# Fitting a minibinder to a helical face of an ArsR-type protein

The binder covers a largely helical surface of an HTH arsR-type domain-containing protein from unclassified Deltaproteobacteria. Hydrophobic side chains from both ends of the target's sequence meet there, bordered by charged and polar groups. The 92-residue minibinder lies against them with its helices 2 and 3.

Target: MRDLSDFFKVLADEARLQMLWLLFQRNELCVCDLMSVLDIGQSKASRHLAALRAARLVNDRKVGAWTYYSLRRDTDPMRQAQIEQLRVWMATRPNIALLNERLEVLMKQKECQPSCERS

Starting binder: GLTVKEVFAKILAEESEELLEENNVDLEDEDEREIFEGFLGVSKAVFKANFGDKEDKLDEATDEEVDEIKKLVKILRSLAVSLLEELRKENQ

In silico complex, binder last:
């Protein structure tokens, strides 16, 4: 009940929508990746990720000192199908292309150096 | 003709009315009202993210822009319907 109504409210924030978009593009990202692509501070990123986790939209996984986030995929298939339609539609929009470019640049840099270890 | 911002406002109003009527949304129920208000908020946020640089343009919206805005709002309406169905199932 509360989780269902909170789910829609969580999606009503531009930064949280952009975080979800980035997690659509990669199976898993650490908090520093999200901070870097979105150009937001750790406090703001942590607050948004906590809201996404409380709404059961993301899971976290700790590896040493790092926390990684991924999309939760364990819920109603109808809701997942509707979210997939949103993803497909958003993939063709010009405003999303900048986020994709920044993510690709970041990921190419990480192939040369481990992420989050020196952030 | 209508600008991109005016097209969005018109489509959002039309889809909002349809959402309320087709699903018999009970705006006195706090949870159903919050789902509806969430639909409005997400629609505005996604519109801003994808059309924000065109929001202040006075140019008439193209047929392609109108179609894309319709697709956006209809997808989000479908998400709202799904949430209403889950809410009502759990309350039974």
């Amino acid at each position: 009940m509360r989780d269902l109504s909170d789910f829609f409210k969580v999606l009503a924030d531009e930064a949280r929508l952009q975080m979800l978009w980035l997690l659509f593009q990669r199976n898993e990202l650490c908090v520093c990746d999200l901070m870097s692509v979105l150009d937001i501070g750790q406090s703001k990123a942590s607050r948004h990720l906590a809201a996404l986790r409380a709404a059961r939209l993301v899971n976290d996984r700790k590896v040493g000192a790092w926390t990684y986030y991924s999309l939760r995929r364990d819920t109603d298939p109808m809701r997942q199908a509707q979210i997939e339609q949103l993803r497909v539609w958003m993939a063709t929009r010009p405003n999303i292309a900048l986020l994709n470019e920044r993510l690709e640049v970041l990921m190419k840099q990480k192939e040369c150096q481990p992420s989050c270890e020196r952030s | 003709g209508l600008t991109v911002k005016e097209v969005f406002a018109k489509i959002l109003a039309e889809e909002s009315e349809e959402l309320l009527e087709e699903n018999n949304v009970d705006l006195e129920d706090e949870d159903e009202r919050e789902i509806f208000e969430g639909f409005l908020g997400v629609s505005k946020a996604v519109f801003k993210a994808n059309f924000g640089d065109k929001e202040d343009k006075l140019d008439e919206a193209t047929d392609e822009e109108v179609d894309e805005i319709k697709k956006l709002v209809k997808i989000l309406r479908s998400l709202a319907v799904s949430l209403l169905e889950e809410l009502r199932k759990e309350n039974q």

Nothing here is measured in a laboratory: both structures and outcomes are computed. Each round mutates the baseline, the best binder so far.

## Around the target's W89 and R93

Round 1 makes N50->G, E68->A and L72->M, and predicted binding rises sharply. Glycine on helix 2 only grazes the target's W89 and R93, where asparagine rested. On helix 3, A68 keeps a backbone hydrogen bond to the target's W89, and M72 covers that ring as leucine did. The salt bridge to the target's R93 passes from binder E68 to E64. Smaller side chains may let the helices settle better, though no mutation is tested alone. All three enter the baseline.

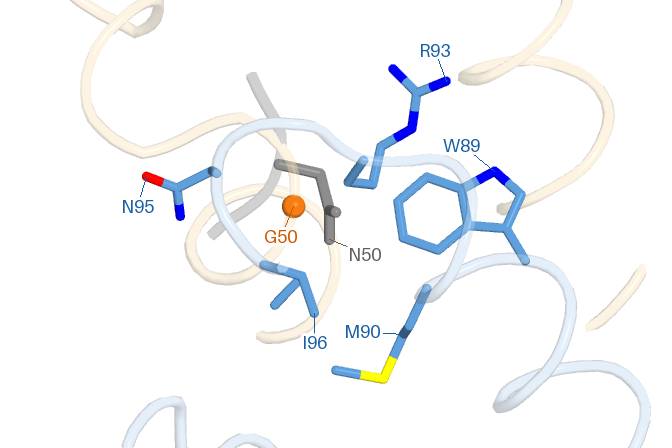
N50->G beside target W89, R93 and N95, with the old side chain gray, the new one orange and target residues blue. Throughout, dashed lines are the polar contacts of just the one model drawn; a bond that most other predictions lack is treated as absent in the text.

When round 2 introduces G38->Y, A68->Q and A80->F, the modelled complex is much weaker. Y38 reaches the target's F8 and K9, Q68 adds a hydrogen bond to its W89, and F80 still meets its F8. However, binder E34 and E64 lose their salt bridges to target K9 and R93. The added bulk may disturb the fit, and the baseline stands.

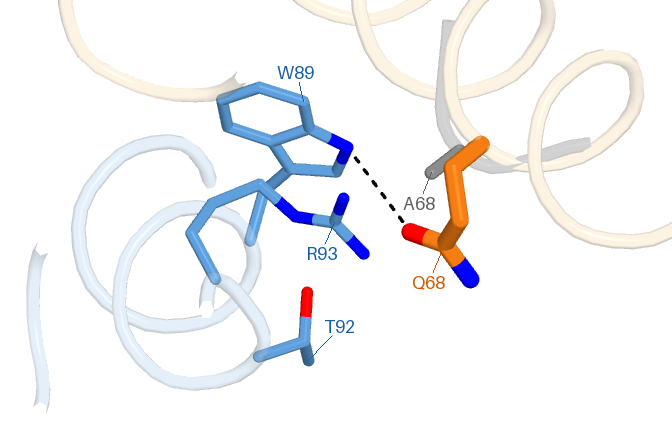
A68->Q near target W89, T92 and R93.

## Along helix 3

Predicted affinity after round 3's M72->Q, I75->L and L79->M stands far below the baseline's. The original residues cover the target's W89, Q85, F8 and Q82. Polar glutamine may be a poor cover for tryptophan, but the variant cannot be placed reliably, so the cause is uncertain.

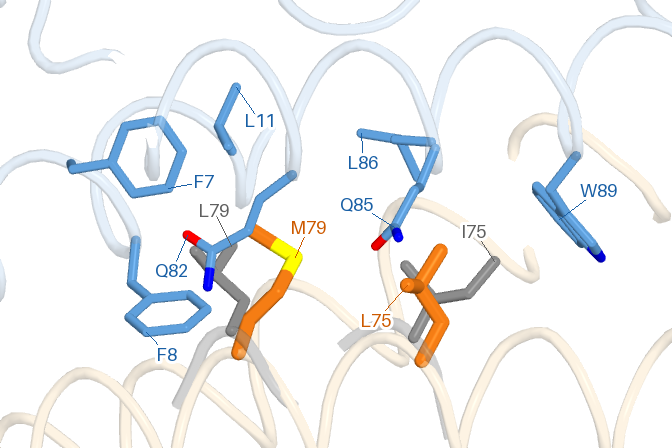
L79->M and I75->L among target F8, Q82, Q85 and W89.

Round 4's variant, with V42->I, I75->M and E86->Y, is expected to bind much less strongly. M75 extends from the target's Q85 to its L86 and W89, but I42 loses valine's contact with target A12. Y86 cannot keep glutamate's salt bridge to target R79, and the bridge from binder E64 also disappears. Extra hydrophobic contact apparently does not compensate.

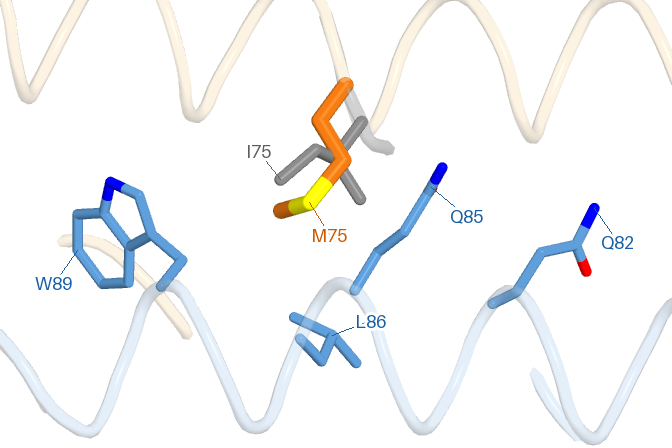
I75->M beside target Q85, L86 and W89.

With G52->D, I75->L and L83->F in round 5, predicted binding falls steeply. In the baseline, G52 skirts the target's N95, I75 meets its Q85, and L83 nestles against its L4, F7 and F8. A ring might crowd that last site, but no dependable arrangement emerges to check.

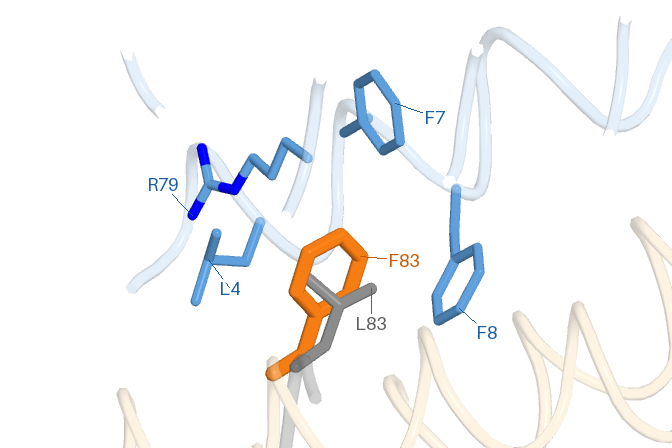
L83->F against target L4, F7 and F8.

When round 6 brings E64->D, M72->T and L83->T, the computed complex is far weaker. Aspartate shortens the acid that reaches the target's R93, and the threonines offer less nonpolar surface to its W89 and F8. Any of these could matter, as the binder's position is again unresolved.

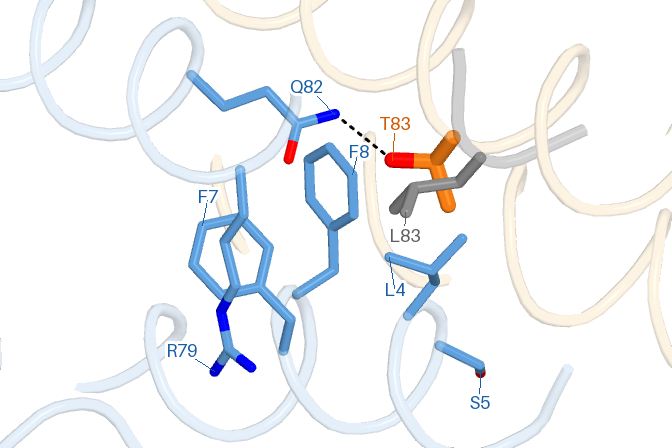
L83->T near target L4, F7 and F8.

Expected affinity after D31->Q, E64->A and S82->A, in round 7, is far below the baseline's. D31 on helix 2 only brushed the target's M1, whereas E64 paired with its R93 and S82 hydrogen-bonded to its Q82. No replacement makes a lasting contact, and the lost polar links are plausible causes. The round 1 design remains the baseline.

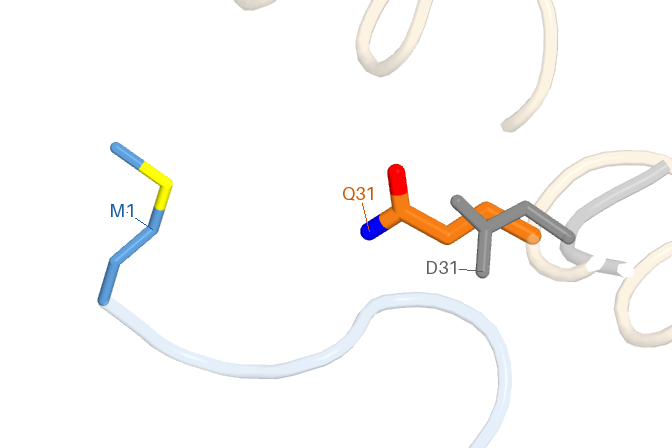
D31->Q near target M1.

## The hydrophobic center and its rim

Round 8's variant, carrying V46->L, L79->M and R88->K, is predicted to bind more strongly. L46 keeps the target's L17 and W89 while exchanging its L86 for M90. Flexible M79 keeps target F8 and Q82 and picks up L86. Position 88 stays clear of the target, so the slightly longer hydrophobic side chains probably explain the gain. All three are carried forward, including a methionine that also appeared in round 3: a group's result need not describe each member.

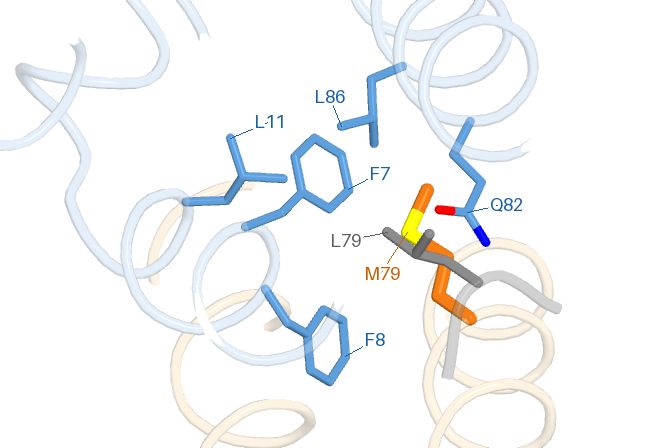
L79->M among target F8, Q82 and L86.

With round 9's V42->A, A49->T and G50->L, modelled binding drops heavily. A42 retains the target's L11 but loses its F8 and A12. T49 keeps alanine's backbone hydrogen bond to target N95, while L50 presses on target W89, M90, R93 and I96, where glycine made little contact. A hollow at 42 or crowding at 50 could be responsible.

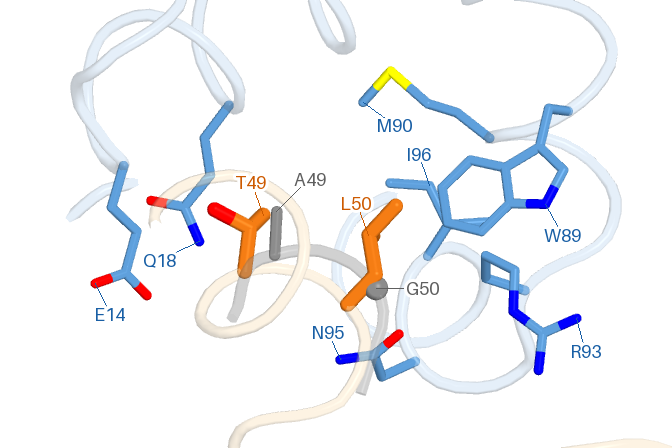
G50->L and A49->T beside target W89, R93, N95 and I96.

When round 10 introduces G50->Y, E64->D and E86->K, the predicted complex is much weaker. Y50 leans on the target's W89, R93 and N95, and binder L46 loses target W89 and M90, suggesting that the ring wedges the surfaces apart. The shorter D64 no longer bridges to target R93, and K86 shifts from target M1 to L4.

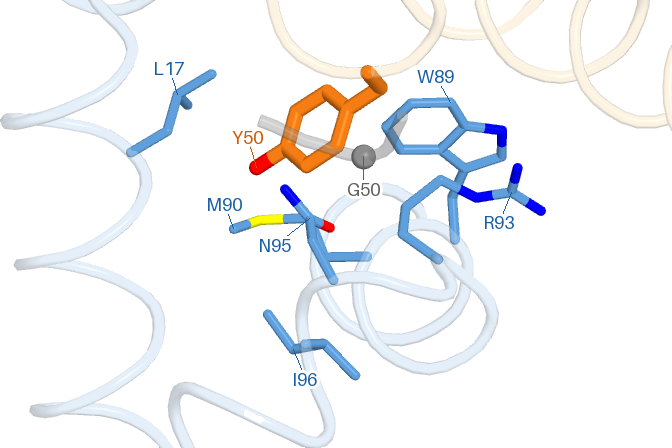
G50->Y near target W89, M90, R93 and N95.

Computed affinity after round 11's L76->V, E86->R and E90->D is about level with the baseline's. V76 settles against the target's F8, which leucine scarcely reached. R86 leaves target M1 for L4 and forms a salt bridge with target D76, while position 90 stays marginal. These new contacts bring no clear benefit, and the baseline is unchanged.

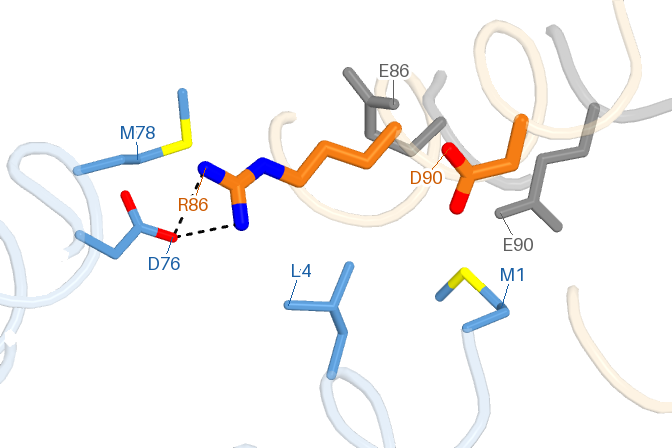
E86->R and E90->D near target M1, L4 and D76.

## Helix 2 and its neighbors

The round 12 variant, with F39->Y, L46->M and F51->D, is expected to bind less strongly. Y39 still meets the target's F8, and M46 adds its L86 to leucine's contacts. D51 trades aromatic packing on target W89 and R93 for a salt bridge to R93, while binder E64 loses its own. The exchange may uncover tryptophan with no net gain in charge pairing.

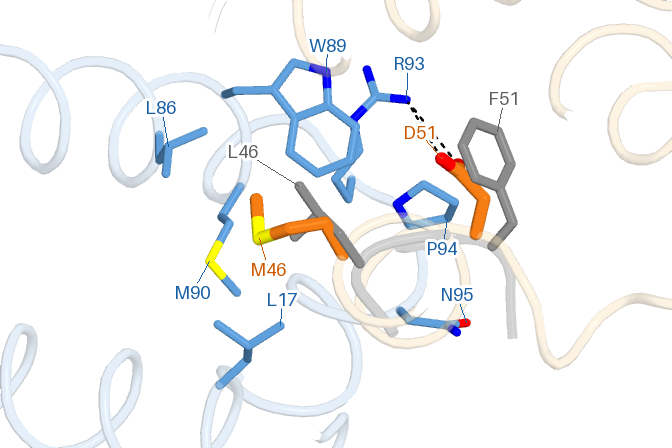
L46->M and F51->D beside target L86, W89 and R93.

With V42->Y, I75->N and A80->F in round 13, predicted binding falls a long way. Y42 gives up the target's A12, reaches its L17 and hydrogen-bonds to its Q82. N75 largely withdraws from target Q85, and F80 stays on target F8. Binder E64 and A68 lose their bonds to target R93 and W89, perhaps because the rings shift the helices.

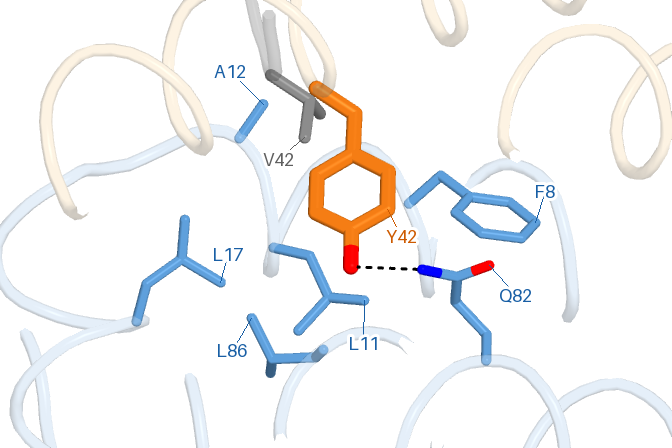
V42->Y among target F8, L11, L17 and Q82.

When round 14 restores starting residues through L46->V, G50->N and M72->L, the modelled complex is far weaker. V46 touches the target's L11 instead of its L17, W89 and M90, while N50 and L72 both rest on its W89. This supports the value of the reversed mutations as a set, without separating them.

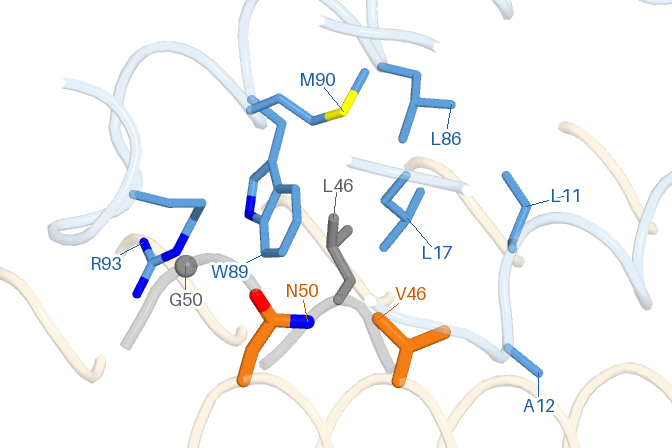
L46->V and G50->N near target L11, L17, W89 and M90.

Predicted affinity after round 15's L46->R, K48->F and E64->M lies far below the baseline's. Arginine brings charge to a position surrounded by the target's L17, W89 and M90. The other mutations remove charges beside its E14 and R93. All look chemically unfavorable, though there is no trustworthy complex to inspect.

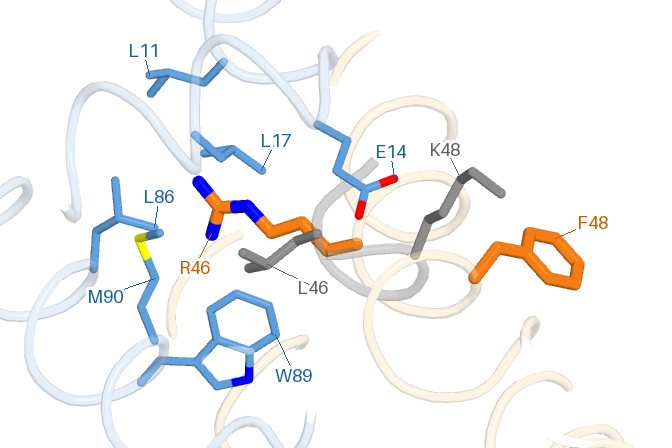
L46->R and K48->F near target E14, L17 and W89.

Round 16's variant, with E34->Q, A45->N and F51->Q, is computed to bind much less strongly. It removes the charge paired with the target's K9, enlarges the alanine against its A12 and D13, and takes away the ring on its W89 and R93. The binder finds no clear placement, so these costs cannot be ranked.

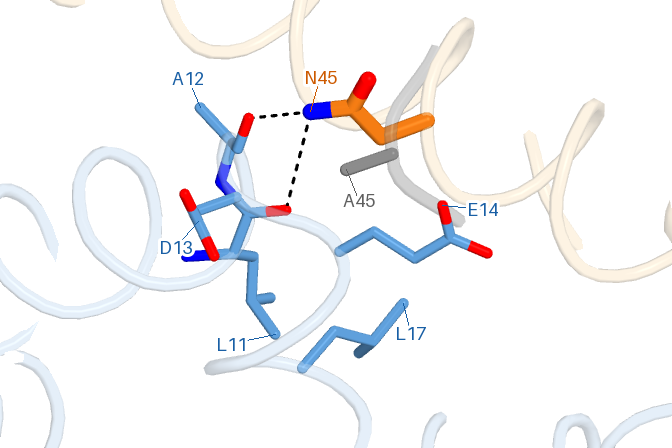
A45->N beside target A12 and D13.

With round 17's V42->I, G50->L and M79->L, expected binding declines sharply. The mutations add bulk near the target's A12 and W89 and remove the methionine that reaches its L86. Crowding would fit earlier results at 42 and 50, but this variant's placement is also uncertain. The round 8 design is still the baseline.

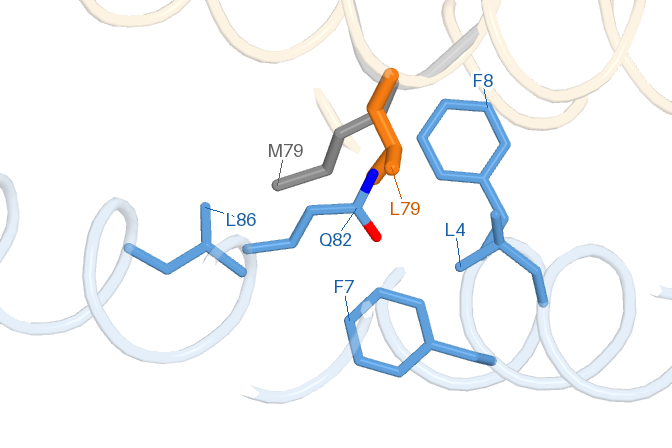
M79->L, with the variant laid onto the earlier design's pose, near target F8, Q82 and L86.

When round 18 introduces A49->V, L76->V and S82->A, the predicted complex is tighter. V49 preserves the backbone hydrogen bond to the target's N95 and adds packing on its E14, L17, M90 and I96, which the similarly shaped but polar threonine did not do in round 9. V76 closes on target F8, and A82, like serine, hardly meets target M78 and Q82. Since V76 appeared in a neutral round, V49 is a plausible, unproven source of the gain. All three are kept.

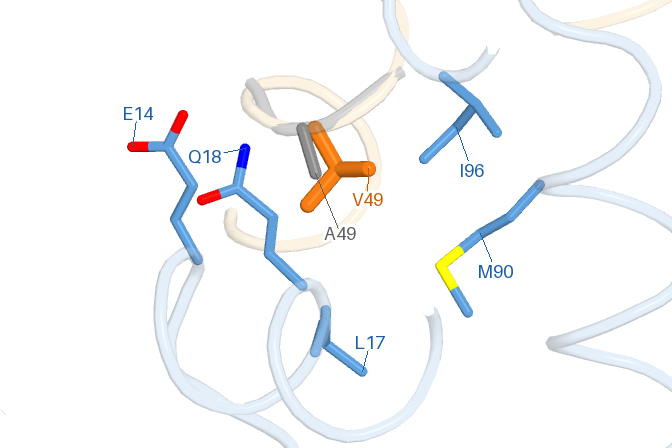
A49->V among target E14, L17, M90 and I96.

## What the target asks of a binder

The best design combines rounds 1, 8 and 18. It has a confidently modelled interface and is predicted to bind far more strongly than the start.

Final binder: GLTVKEVFAKILAEESEELLEENNVDLEDEDEREIFEGFLGVSKALFKVGFGDKEDKLDEATDEEVDAIKKMVKIVRSMAVALLEELKKENQ

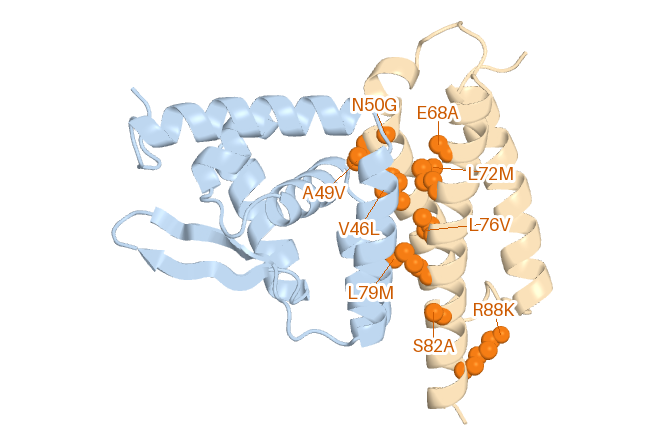
The whole final complex, with the target pale blue, the binder pale orange and side chains that differ from the start as orange spheres.

The predictions favor closely fitted, mostly medium-sized hydrophobic side chains. Binder V42, M79 and L83 gather around the target's F8, and L46 and V49 fill the patch by its L17 and M90. Binder F51, M72 and I75 cover the target's W89, with small residues at 50 and 68 leaving room. At the rim, the models favor glutamates at binder positions 34 and 64, long enough to reach target K9 and R93.

Although every mutation is judged in a group, the predictions argue against enlarging binder G50 or A80, resizing V42, replacing I75, putting polar groups at 46, 51, 72 or 83, and shortening or neutralizing E64. Added contacts appear to help mainly when the surrounding fit survives.